Antibody Fv replacements against a Halorubrum MarR family regulator

Target, a MarR family transcriptional regulator from Halorubrum (possibly one domain of it): MDRINKTDFKILEALADGERNIAANIALEIDANRGYINNRFSYLLSRDLVQRVGPKERSGLYQITEKGEVAVEHKQKYINDTVDNFESFVEDRLSEQTDSG

Starting Fv: VH: QVQLQESGPGLVKPSETLSLTCTVSGGSVSNDNSLWGWIRQPPGKGLEWIGSIFADGKAYYNPSLKSRVTISVDTSKNQFSLKMNSMTAADTAVYYCARVDYSSLDSGPGGPLGPFQYWGQGTLVTVSS VL: QSALTQPPSVSGAPGQRVAISCTGSSANISNWYDVHWYQQLPRTAPKLLIYGNNRRPSGVPDRFSGSQSGTSASLVITGLQPEDEADYFCQSEGDDDDEAVFGTGTKVTVL

Computed backbone of the complex, before any changes:
Amino acid sequence: MDRINKTDFKILEALADGERNIAANIALEIDANRGYINNRFSYLLSRDLVQRVGPKERSGLYQITEKGEVAVEHKQKYINDTVDNFESFVEDRLSEQTDSG
Amino acid sequence: QVQLQESGPGLVKPSETLSLTCTVSGGSVSNDNSLWGWIRQPPGKGLEWIGSIFADGKAYYNPSLKSRVTISVDTSKNQFSLKMNSMTAADTAVYYCARVDYSSLDSGPGGPLGPFQYWGQGTLVTVSS
Amino acid sequence: QSALTQPPSVSGAPGQRVAISCTGSSANISNWYDVHWYQQLPRTAPKLLIYGNNRRPSGVPDRFSGSQSGTSASLVITGLQPEDEADYFCQSEGDDDDEAVFGTGTKVTVL
């Protein structure tokens, strides 16, 4: 599954400062329904665009991943459909960054 | 299983207000993962989305109808409702209530305003002088 | 406001393949927006057939499939059967995620 919808990008952008946050706060910030946002967080987790953080599995805190940050950085390529496979593009960019470290 | 049932008058005079109610059974209208919608279909024609509402009161409306439509939720009766002012003959249609249930979908892509997985049977509303 | 464009009708013999197009604009069919499909049998309510461009709900046969490319979506029915005679509607969302937009509808006739 390789699609990222408009709400997904709004979530990622709201997390782009790197701060931890909960889904309810993000829903309020972007003026969206909490149930829908919880569904989108499940999707973003499955794509490794966000991650759970904190010492307990039910802490409910999320943070953007490096993959998520790369996706946001190249949002316009996704919107304009200028790459053949956006997820592969993002993975390649991420691999280049980690290889140089 | 969640079931939806429309109720209200089948006949409305021109310029009057339509009021319809959708009764939810087998589940709660207050469900956090649900969007509740109204869709209509003129006889022999296609589907037209009227509007949708979350239980917290956040509502979305078809821009063509927005000035005369209000959707509301009554959690005590487990219902949501449609009010449409200034009815004309062009508003004659079968009116459906419907539900989007985010918890029954895969975690794949989707927007907040679909898909509608559950539909009422529909009720015909005729606008006639 | 503007409906998605579908052919008014398509037909096929039993066992054949039919395809239904659903055409919009970048404001309602694109990488941003999913397309859903509904089947409406005569005198009944619509039933969800395909969601998220290409996903089948439980109970929908695999002879129904969907796809999306550019500003168009397609529903394909293979192995056409008499019970597939119905109206089919696509649905997407409008710009800013604040509209649900249906297609004009396609009647499928089984010859």
């Amino acid at each position: 599954m390789d699609r990222i919808n408009k709400t997904d990008f709004k979530i990622l952008e709201a997390l782009a400062d790197g701060e931890r946050n909960i889904a309810a706060n993000i829903a309020l910030e972007i003026d969206a329904n909490r149930g829908y946002i919880n569904n989108r967080f499940s999707y973003l987790l499955s794509r490794d665009l966000v991650q759970r953080v904190g010492p307990k599995e039910r802490s409910g805190l999320y943070q953007i991943t490096e993959k998520g940050e790369v996706a946001v950085e190249h949002k316009q390529k996704y919107i304009n459909d200028t790459v053949d496979n956006f997820e592969s593009f993002v993975e390649d960019r991420l691999s280049e960054q980690t290889d140089s470290g | 299983q969640v079931q939806l049932q429309e109720s209200g008058p089948g006949l409305v005079k021109p310029s009057e207000t339509l009021s319809l109610t959708c009764t939810v059974s087998g589940g709660s209208v207050s469900n956090d993962n649900s969007l509740w919608g109204w869709i209509r279909q003129p006889p022999g024609k296609g589907l037209e989305w009227i509007g949708s509402i979350f239980a917290d009161g956040k509502a979305y409306y078809n821009p063509s109808l927005k000035s005369r439509v209000t959707i509301s939720v009554d959690t005590s009766k487990n219902q949501f409702s449609l009010k449409m002012n200034s009815m004309t003959a062009a508003d004659t249609a079968v009116y459906y209530c419907a539900r989007v249930d985010y918890s029954s979908l895969d975690s794949g892509p989707g927007g907040p305003l679909g898909p509608f997985q559950y539909w009422g049977q529909g009720t015909l509303v005729t606008v006639s002088s | 406001q503007s409906a998605l464009t579908q052919p008014p009708s398509v037909s096929g013999a039993p066992g054949q393949r039919v395809a239904i197009s659903c055409t919009g604009s970048s404001a309602n069919i694109s990488n941003w927006y999913d397309v859903h499909w509904y089947q409406q049998l005569p005198r009944t309510a619509p039933k969800l057939l395909i969601y998220g461009n290409n996903r089948r709900p439980s109970g929908v046969p695999d002879r129904f499939s969907g796809s999306q490319s550019g500003t168009s979506a397609s529903l394909v029915i293979t192995g056409l059967q008499p019970e597939d005679e119905a109206d089919y509607f696509c649905q997407s969302e409008g710009d800013d995620d604040d509209e649900a937009v249906f297609g004009t509808g396609t009647k499928v006739t089984v010859l």

The site combines the target's N-terminal stretch around Arg3, Asn5 and Lys6, the loop and helix from Asp31 to Tyr43, and a helical patch at Tyr78 and Ile79. Initially the heavy chain mainly covers the middle segment, while the light chain meets the N-terminus and the patch. All structures and outcomes here come from computation, so real binding may differ.

Numbering is sequential along each chain. Antibody residues are labelled heavy or light, and unlabelled residues are the target's. Each mutant is built on and compared with the baseline, the best design so far.

1. Heavy Pro112 to Met and light Asn53 to Val change a CDR-H3 residue resting on Tyr36 and a CDR-L2 residue grazing Arg3. Predicted binding is improved, and both replacements enter the baseline. The new side chains keep the same partners, while light Asp95 gains a backbone hydrogen bond to Lys6. Methionine may adapt better to the tyrosine ring, and it frees a backbone NH, but the two effects cannot be separated from the valine's.

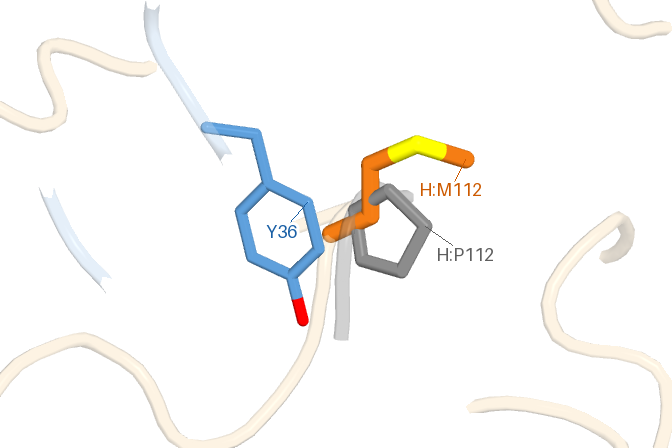
Heavy Pro112 to Met beside Tyr36, with the old side chain gray, the new one orange and target residues blue. These views use one predicted model apiece and draw its polar contacts as dashes; the text goes by what most predictions agree on, which may be fewer bonds.

2. Light Asn31 to His, Trp32 to Phe and Asp34 to Ala all fall in CDR-L1. The asparagine hydrogen-bonds to Arg3 and Tyr78, the tryptophan lies against Asn5, Lys6, Phe9 and Ile79, and the aspartate pairs with Arg3. This mutant ranks better and becomes the baseline. Histidine keeps the Tyr78 bonds, phenylalanine trades Phe9 for Tyr78, and the Arg3 salt bridge disappears. Perhaps the smaller ring fits well enough to offset the lost polar contacts.

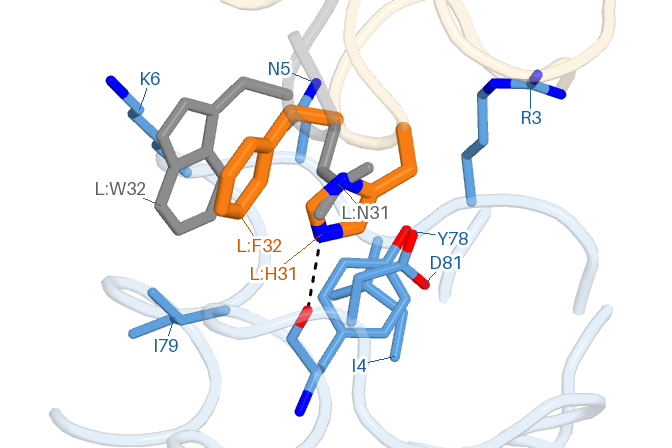
Light Trp32 to Phe and Asn31 to His near Asn5, Lys6, Tyr78 and Ile79.

3. Heavy Asp32 to Glu, heavy Ser107 to Tyr and light Val53 to Pro come next. The serine sits against Ser42 and Tyr43, the aspartate skims Asn33 and Gly35, and the valine skims Arg3. Predicted binding is essentially unchanged, so the baseline stays. The tyrosine only brushes Arg40 and the other two remain peripheral. A new salt bridge from light Arg55 to Asp2 may compensate for the lost packing.

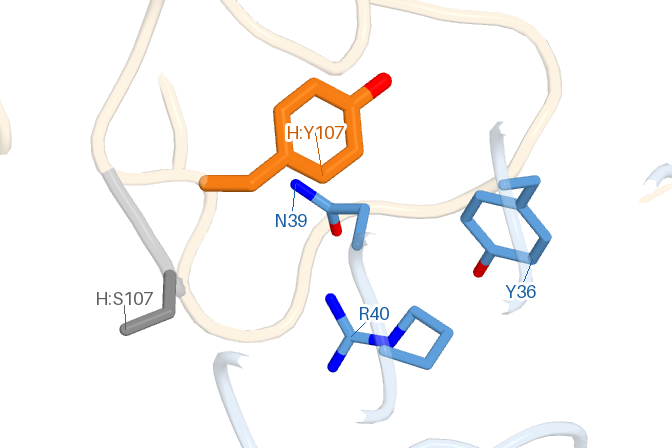
Heavy Ser107 to Tyr near Tyr36, Asn39 and Arg40, with the old binder laid onto the new pose.

4. Heavy Lys58 to Asn, Pro109 to Ser and Met112 to Pro alter residues that respectively pair with Asp31, rest on Arg3 and hold Tyr36. The set is predicted to be highly damaging. Asparagine and serine find no stable partner. Proline still touches Tyr36 but lacks the backbone hydrogen bond that methionine makes in the current baseline, plausibly because it has no NH to donate.

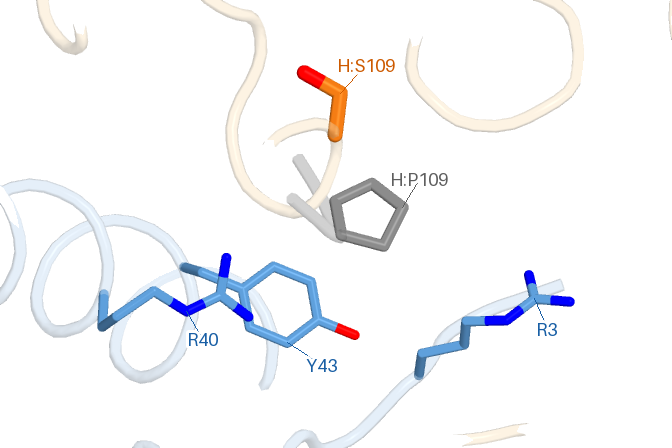
Heavy Pro109 to Ser with Arg3, Arg40 and Tyr43.

5. Heavy Gly108 to Asp, Pro109 to Tyr and Gly111 to Arg rework CDR-H3. The first glycine's backbone bonds to Arg40, the proline contacts Arg3, and the second glycine lies loosely by Asn5 and Tyr36. The mutant ranks far worse. Tyrosine stays on Arg3, and aspartate reaches Tyr43 and Arg47 but loses the Arg40 bond. Repulsion is a likely cost, since the aspartate approaches Asp2 and the arginine approaches Arg3.

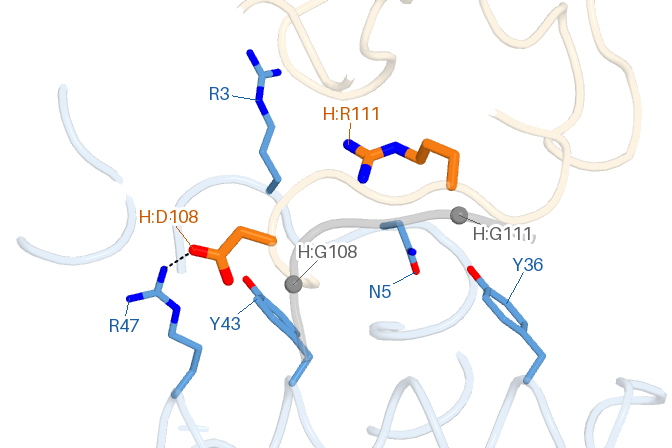
Heavy Gly108 to Asp and Gly111 to Arg among Arg3, Asn5, Tyr36, Tyr43 and Arg47.

6. Heavy Gly108 to Asp is now paired with light Ala34 to Leu, changing the residue bonded to Arg40 and one at the fringe of Arg3. Predicted binding is reduced. Aspartate meets Tyr43 and leucine meets Arg3, but the pose moves, the Arg40 bond goes, and heavy Tyr102 releases Gly35 and Asn39. The added contacts apparently fail to make up for these losses along the helix.

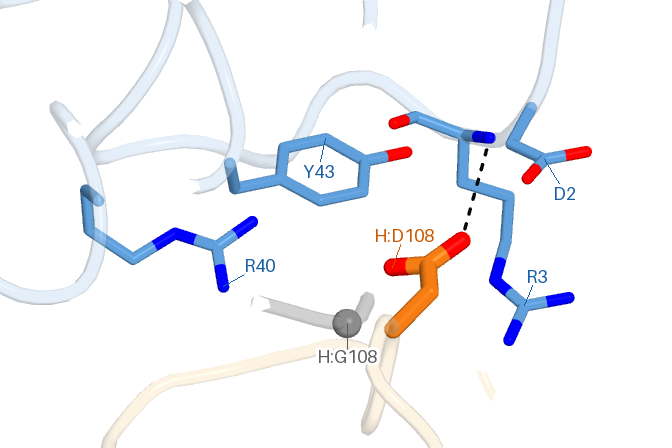
Heavy Gly108 to Asp with Asp2, Arg3, Arg40 and Tyr43.

7. This mutant carries heavy Tyr102 to Lys, heavy Gly111 to Ser and light Phe32 to Tyr. The tyrosine covers Gly35 and Tyr36 and bonds through its backbone to Asn39, the glycine makes only glancing contacts, and the phenylalanine sits between the N-terminal stretch and the Tyr78 patch. It is a much poorer predicted binder. Light Tyr32 adds Phe9, but lysine keeps only Tyr36, and the loop loses its hold on Arg40, Ser42 and Tyr43. That suggests the trouble lies in CDR-H3.

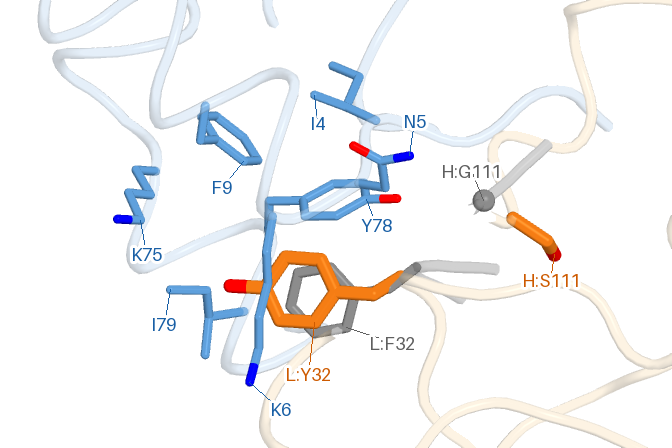
Light Phe32 to Tyr and heavy Gly111 to Ser, with target residues including Asn5, Lys6, Phe9 and Tyr78.

8. Heavy Asp32 to Leu, Tyr102 to Phe and Gly110 to Glu replace a marginal neighbor of Asn33, the ring on Gly35 and Tyr36, and a glycine backbone-bonded to Asn5. The combination is computed to be strongly unfavorable. Leucine stays marginal, and glutamate keeps the Asn5 bond and adds Arg3. Phenylalanine loses Gly35 and Asn39, however, and heavy Met112 loses its Tyr36 bond. Either the missing hydroxyl or a side chain in place of glycine could unsettle the loop.

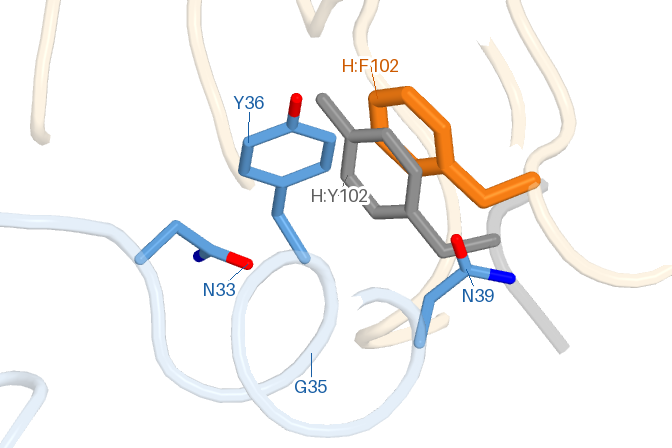
Heavy Tyr102 to Phe beside Asn33, Gly35, Tyr36 and Asn39.

9. Heavy Gly108 to Leu, heavy Pro109 to Tyr and light His31 to Asn change residues touching Arg40, Arg3 and Tyr78, respectively. They are predicted to be advantageous and are carried into the baseline. Leucine preserves the Arg40 backbone bond while packing against Asn39 and Tyr43, tyrosine moves onto Tyr43, and asparagine regains its bond to Arg3. Nonpolar cover for Tyr43 is a plausible gain. The same tyrosine appears in mutant 5, so its value may depend on its neighbors.

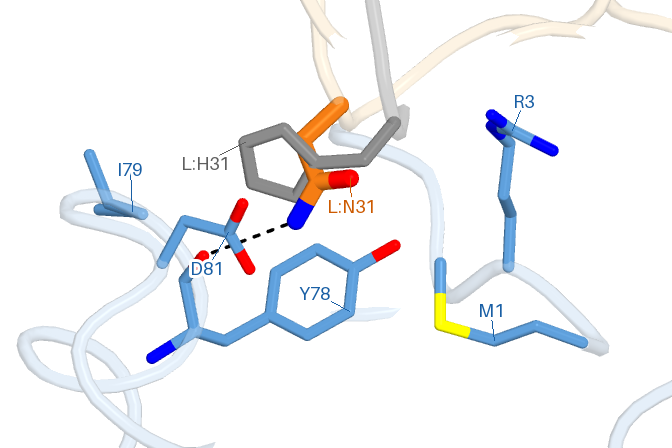
Light His31 to Asn near Arg3, Tyr78, Ile79 and Asp81.

10. Heavy Phe54 to Thr, heavy Tyr102 to Leu and light Phe32 to Ile remove the rings lying on Asn33, on Gly35, Tyr36 and Asn39, and beside Phe9 and Tyr78. Predicted binding is sharply reduced. Most contacts survive and isoleucine even adds a backbone bond to Lys6, although leucine loses its packing on Gly35 and Asn39. Flat rings may fill these surfaces better, but the contacts alone hardly explain so large a drop.

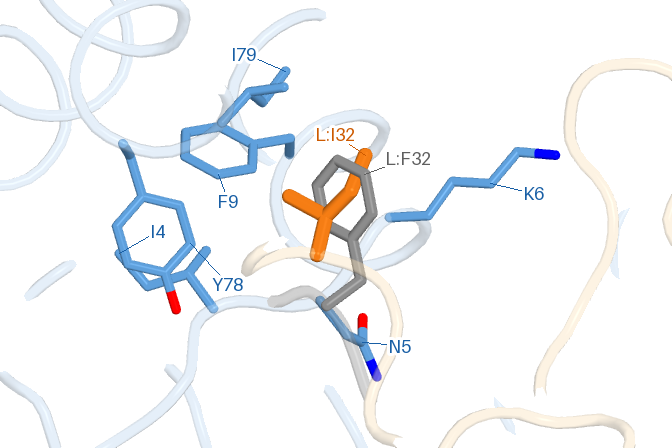
Light Phe32 to Ile among Asn5, Lys6, Phe9, Tyr78 and Ile79.

11. Heavy Leu108 to Gly and Met112 to Pro accompany light Asp96 to Asn. The leucine holds Asn39, Arg40 and Tyr43, the methionine holds Tyr36, and the aspartate pairs with Lys6. The result ranks much worse. Glycine makes only faint contact, proline again lacks the Tyr36 backbone bond, and neutral asparagine cannot form the salt bridge. Weakening both sides of the interface probably adds up.

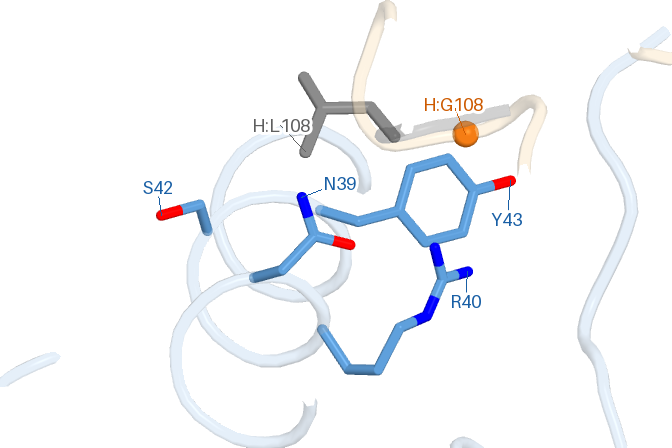
Heavy Leu108 to Gly with Asn39, Arg40, Ser42 and Tyr43.

12. Heavy Gly111 to Leu and light Tyr33 to Asn involve two neighbors of Asn5, the glycine barely reaching it and the tyrosine resting on it. The pair is predicted to be very damaging. Neither new residue engages Asn5, heavy Tyr102 loses Gly35 and its Asn39 bond, and heavy Tyr109 leaves Tyr43. The glycine may matter for loop shape more than for contact.

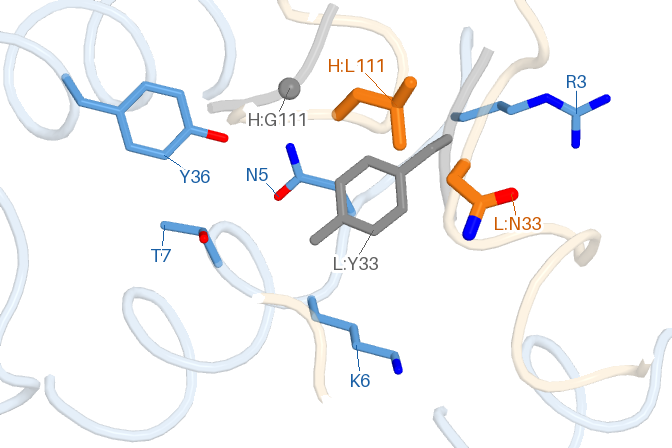
Light Tyr33 to Asn and heavy Gly111 to Leu near Arg3, Asn5, Lys6 and Tyr36.

13. Heavy Gly110 to Asn and light Tyr33 to Leu replace a glycine now only skimming Asn5 and Arg40, and the same ring on Asn5. Predicted binding falls steeply. Asparagine makes hydrogen bonds to Arg3, Asn5 and Tyr36, yet leucine leaves Asn5 and the loop's backbone bonds to Asn39 and Arg40 vanish. The new bonds seem to come at the expense of the fit along the helix.

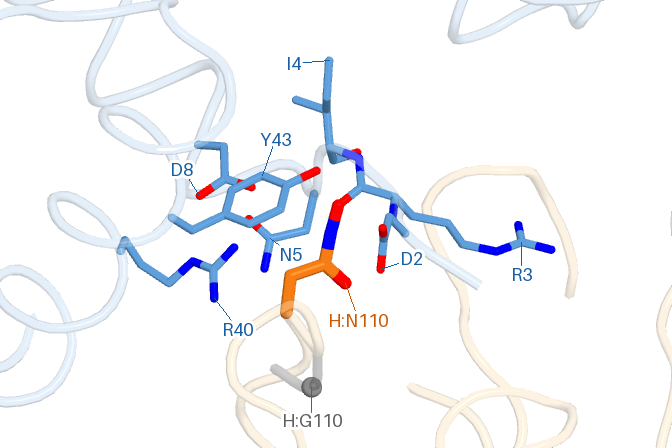
Heavy Gly110 to Asn with Asp2, Arg3, Asn5 and Arg40.

14. Heavy Asp32 to Ala, heavy Phe54 to Ser and light Arg55 to Asn act at the rim. The phenylalanine lies on Asn33, the aspartate grazes Asn33 and Gly35, and the arginine grazes Asp2. This is a far poorer predicted binder. Serine hydrogen-bonds to Asn33, alanine stays peripheral, asparagine loses touch, and heavy Tyr109 slips off Tyr43. As with threonine earlier, a small polar group may be a poor substitute for the ring.

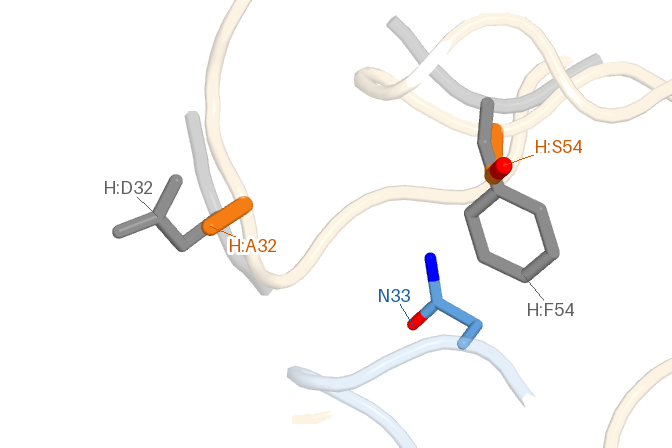
Heavy Phe54 to Ser and Asp32 to Ala beside Asn33.

15. Heavy Tyr102 to Ile, heavy Ser107 to Arg and light Tyr33 to Met change the ring spanning Gly35, Tyr36 and Asn39, a serine now just brushing Asn39 and Arg40, and the ring on Asn5. The mutant is computed to be markedly unfavorable. The pose shifts, isoleucine retains only Tyr36, arginine adds little, and methionine has no lasting contact. Losing both tyrosines probably loosens the seating of the Fv.

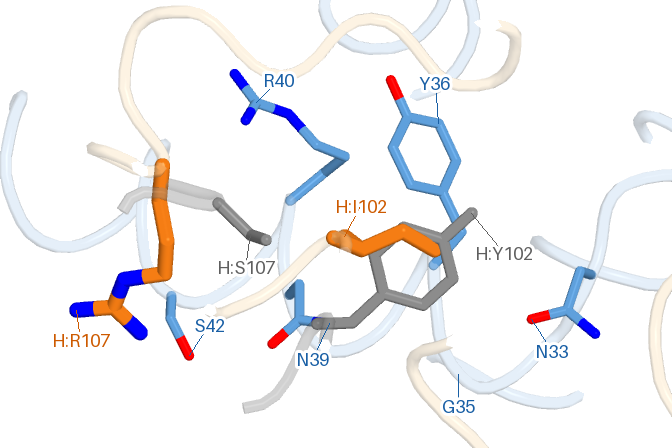
Heavy Tyr102 to Ile and Ser107 to Arg near Gly35, Tyr36, Asn39, Arg40 and Ser42.

16. Heavy Leu108 to Gly, Tyr109 to Asp and Met112 to Ala replace the two residues covering Tyr43 and one on Tyr36. The mutant ranks far below the baseline. Alanine preserves both packing and the backbone bond at Tyr36, but glycine loses the Arg40 bond and aspartate lands near Asp2. Uncovering Tyr43 while bringing like charges together is the likely explanation.

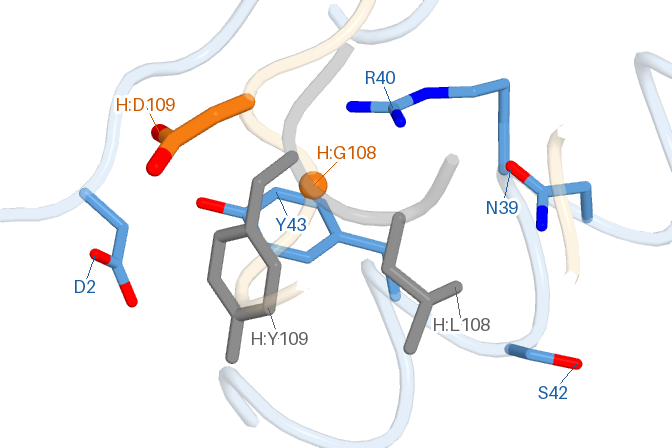
Heavy Leu108 to Gly and Tyr109 to Asp with Asp2, Asn39, Arg40 and Tyr43.

The overall best is mutant 9, which ranks far better than the start and has a confidently predicted interface. It carries heavy Leu108, Tyr109 and Met112 with light Phe32, Ala34 and Val53, and has light Asn31 restored.

Its sequence: VH: QVQLQESGPGLVKPSETLSLTCTVSGGSVSNDNSLWGWIRQPPGKGLEWIGSIFADGKAYYNPSLKSRVTISVDTSKNQFSLKMNSMTAADTAVYYCARVDYSSLDSLYGGMLGPFQYWGQGTLVTVSS VL: QSALTQPPSVSGAPGQRVAISCTGSSANISNFYAVHWYQQLPRTAPKLLIYGVNRRPSGVPDRFSGSQSGTSASLVITGLQPEDEADYFCQSEGDDDDEAVFGTGTKVTVL

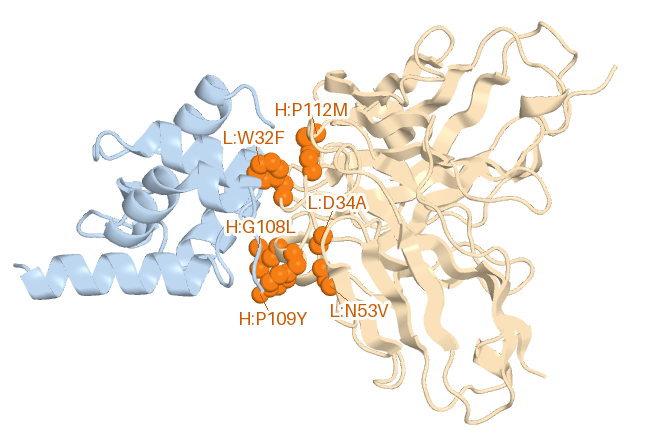
The whole final complex, with the target pale blue, the binder pale orange and side chains that differ from the start as orange spheres.

Every mutant combines replacements, so preferences at single positions are inferences. Along the target's Gly35 to Tyr43 helix, the predictions favor tyrosine at heavy 102, bulky uncharged residues at heavy 108 and 109 over Tyr43, and methionine over proline at heavy 112, with backbone bonds to Tyr36, Asn39 and Arg40 intact. They also favor glycine at heavy 110 and 111 and a ring at heavy 54 against Asn33.

On the other side, the predictions favor light Asn31 bonding to Arg3 and Tyr78, light Phe32 against Lys6, Phe9, Tyr78 and Ile79, and light Tyr33 on Asn5. Light Asp95 and Asp96 supply negative charge for Lys6, while light Asp97 bonds to Thr7. They disfavor acidic residues near Asp2, positive charge crowding Arg3, nonaromatic substitutes for these rings, and extra polar contacts that cost CDR-H3 its hold on the helix.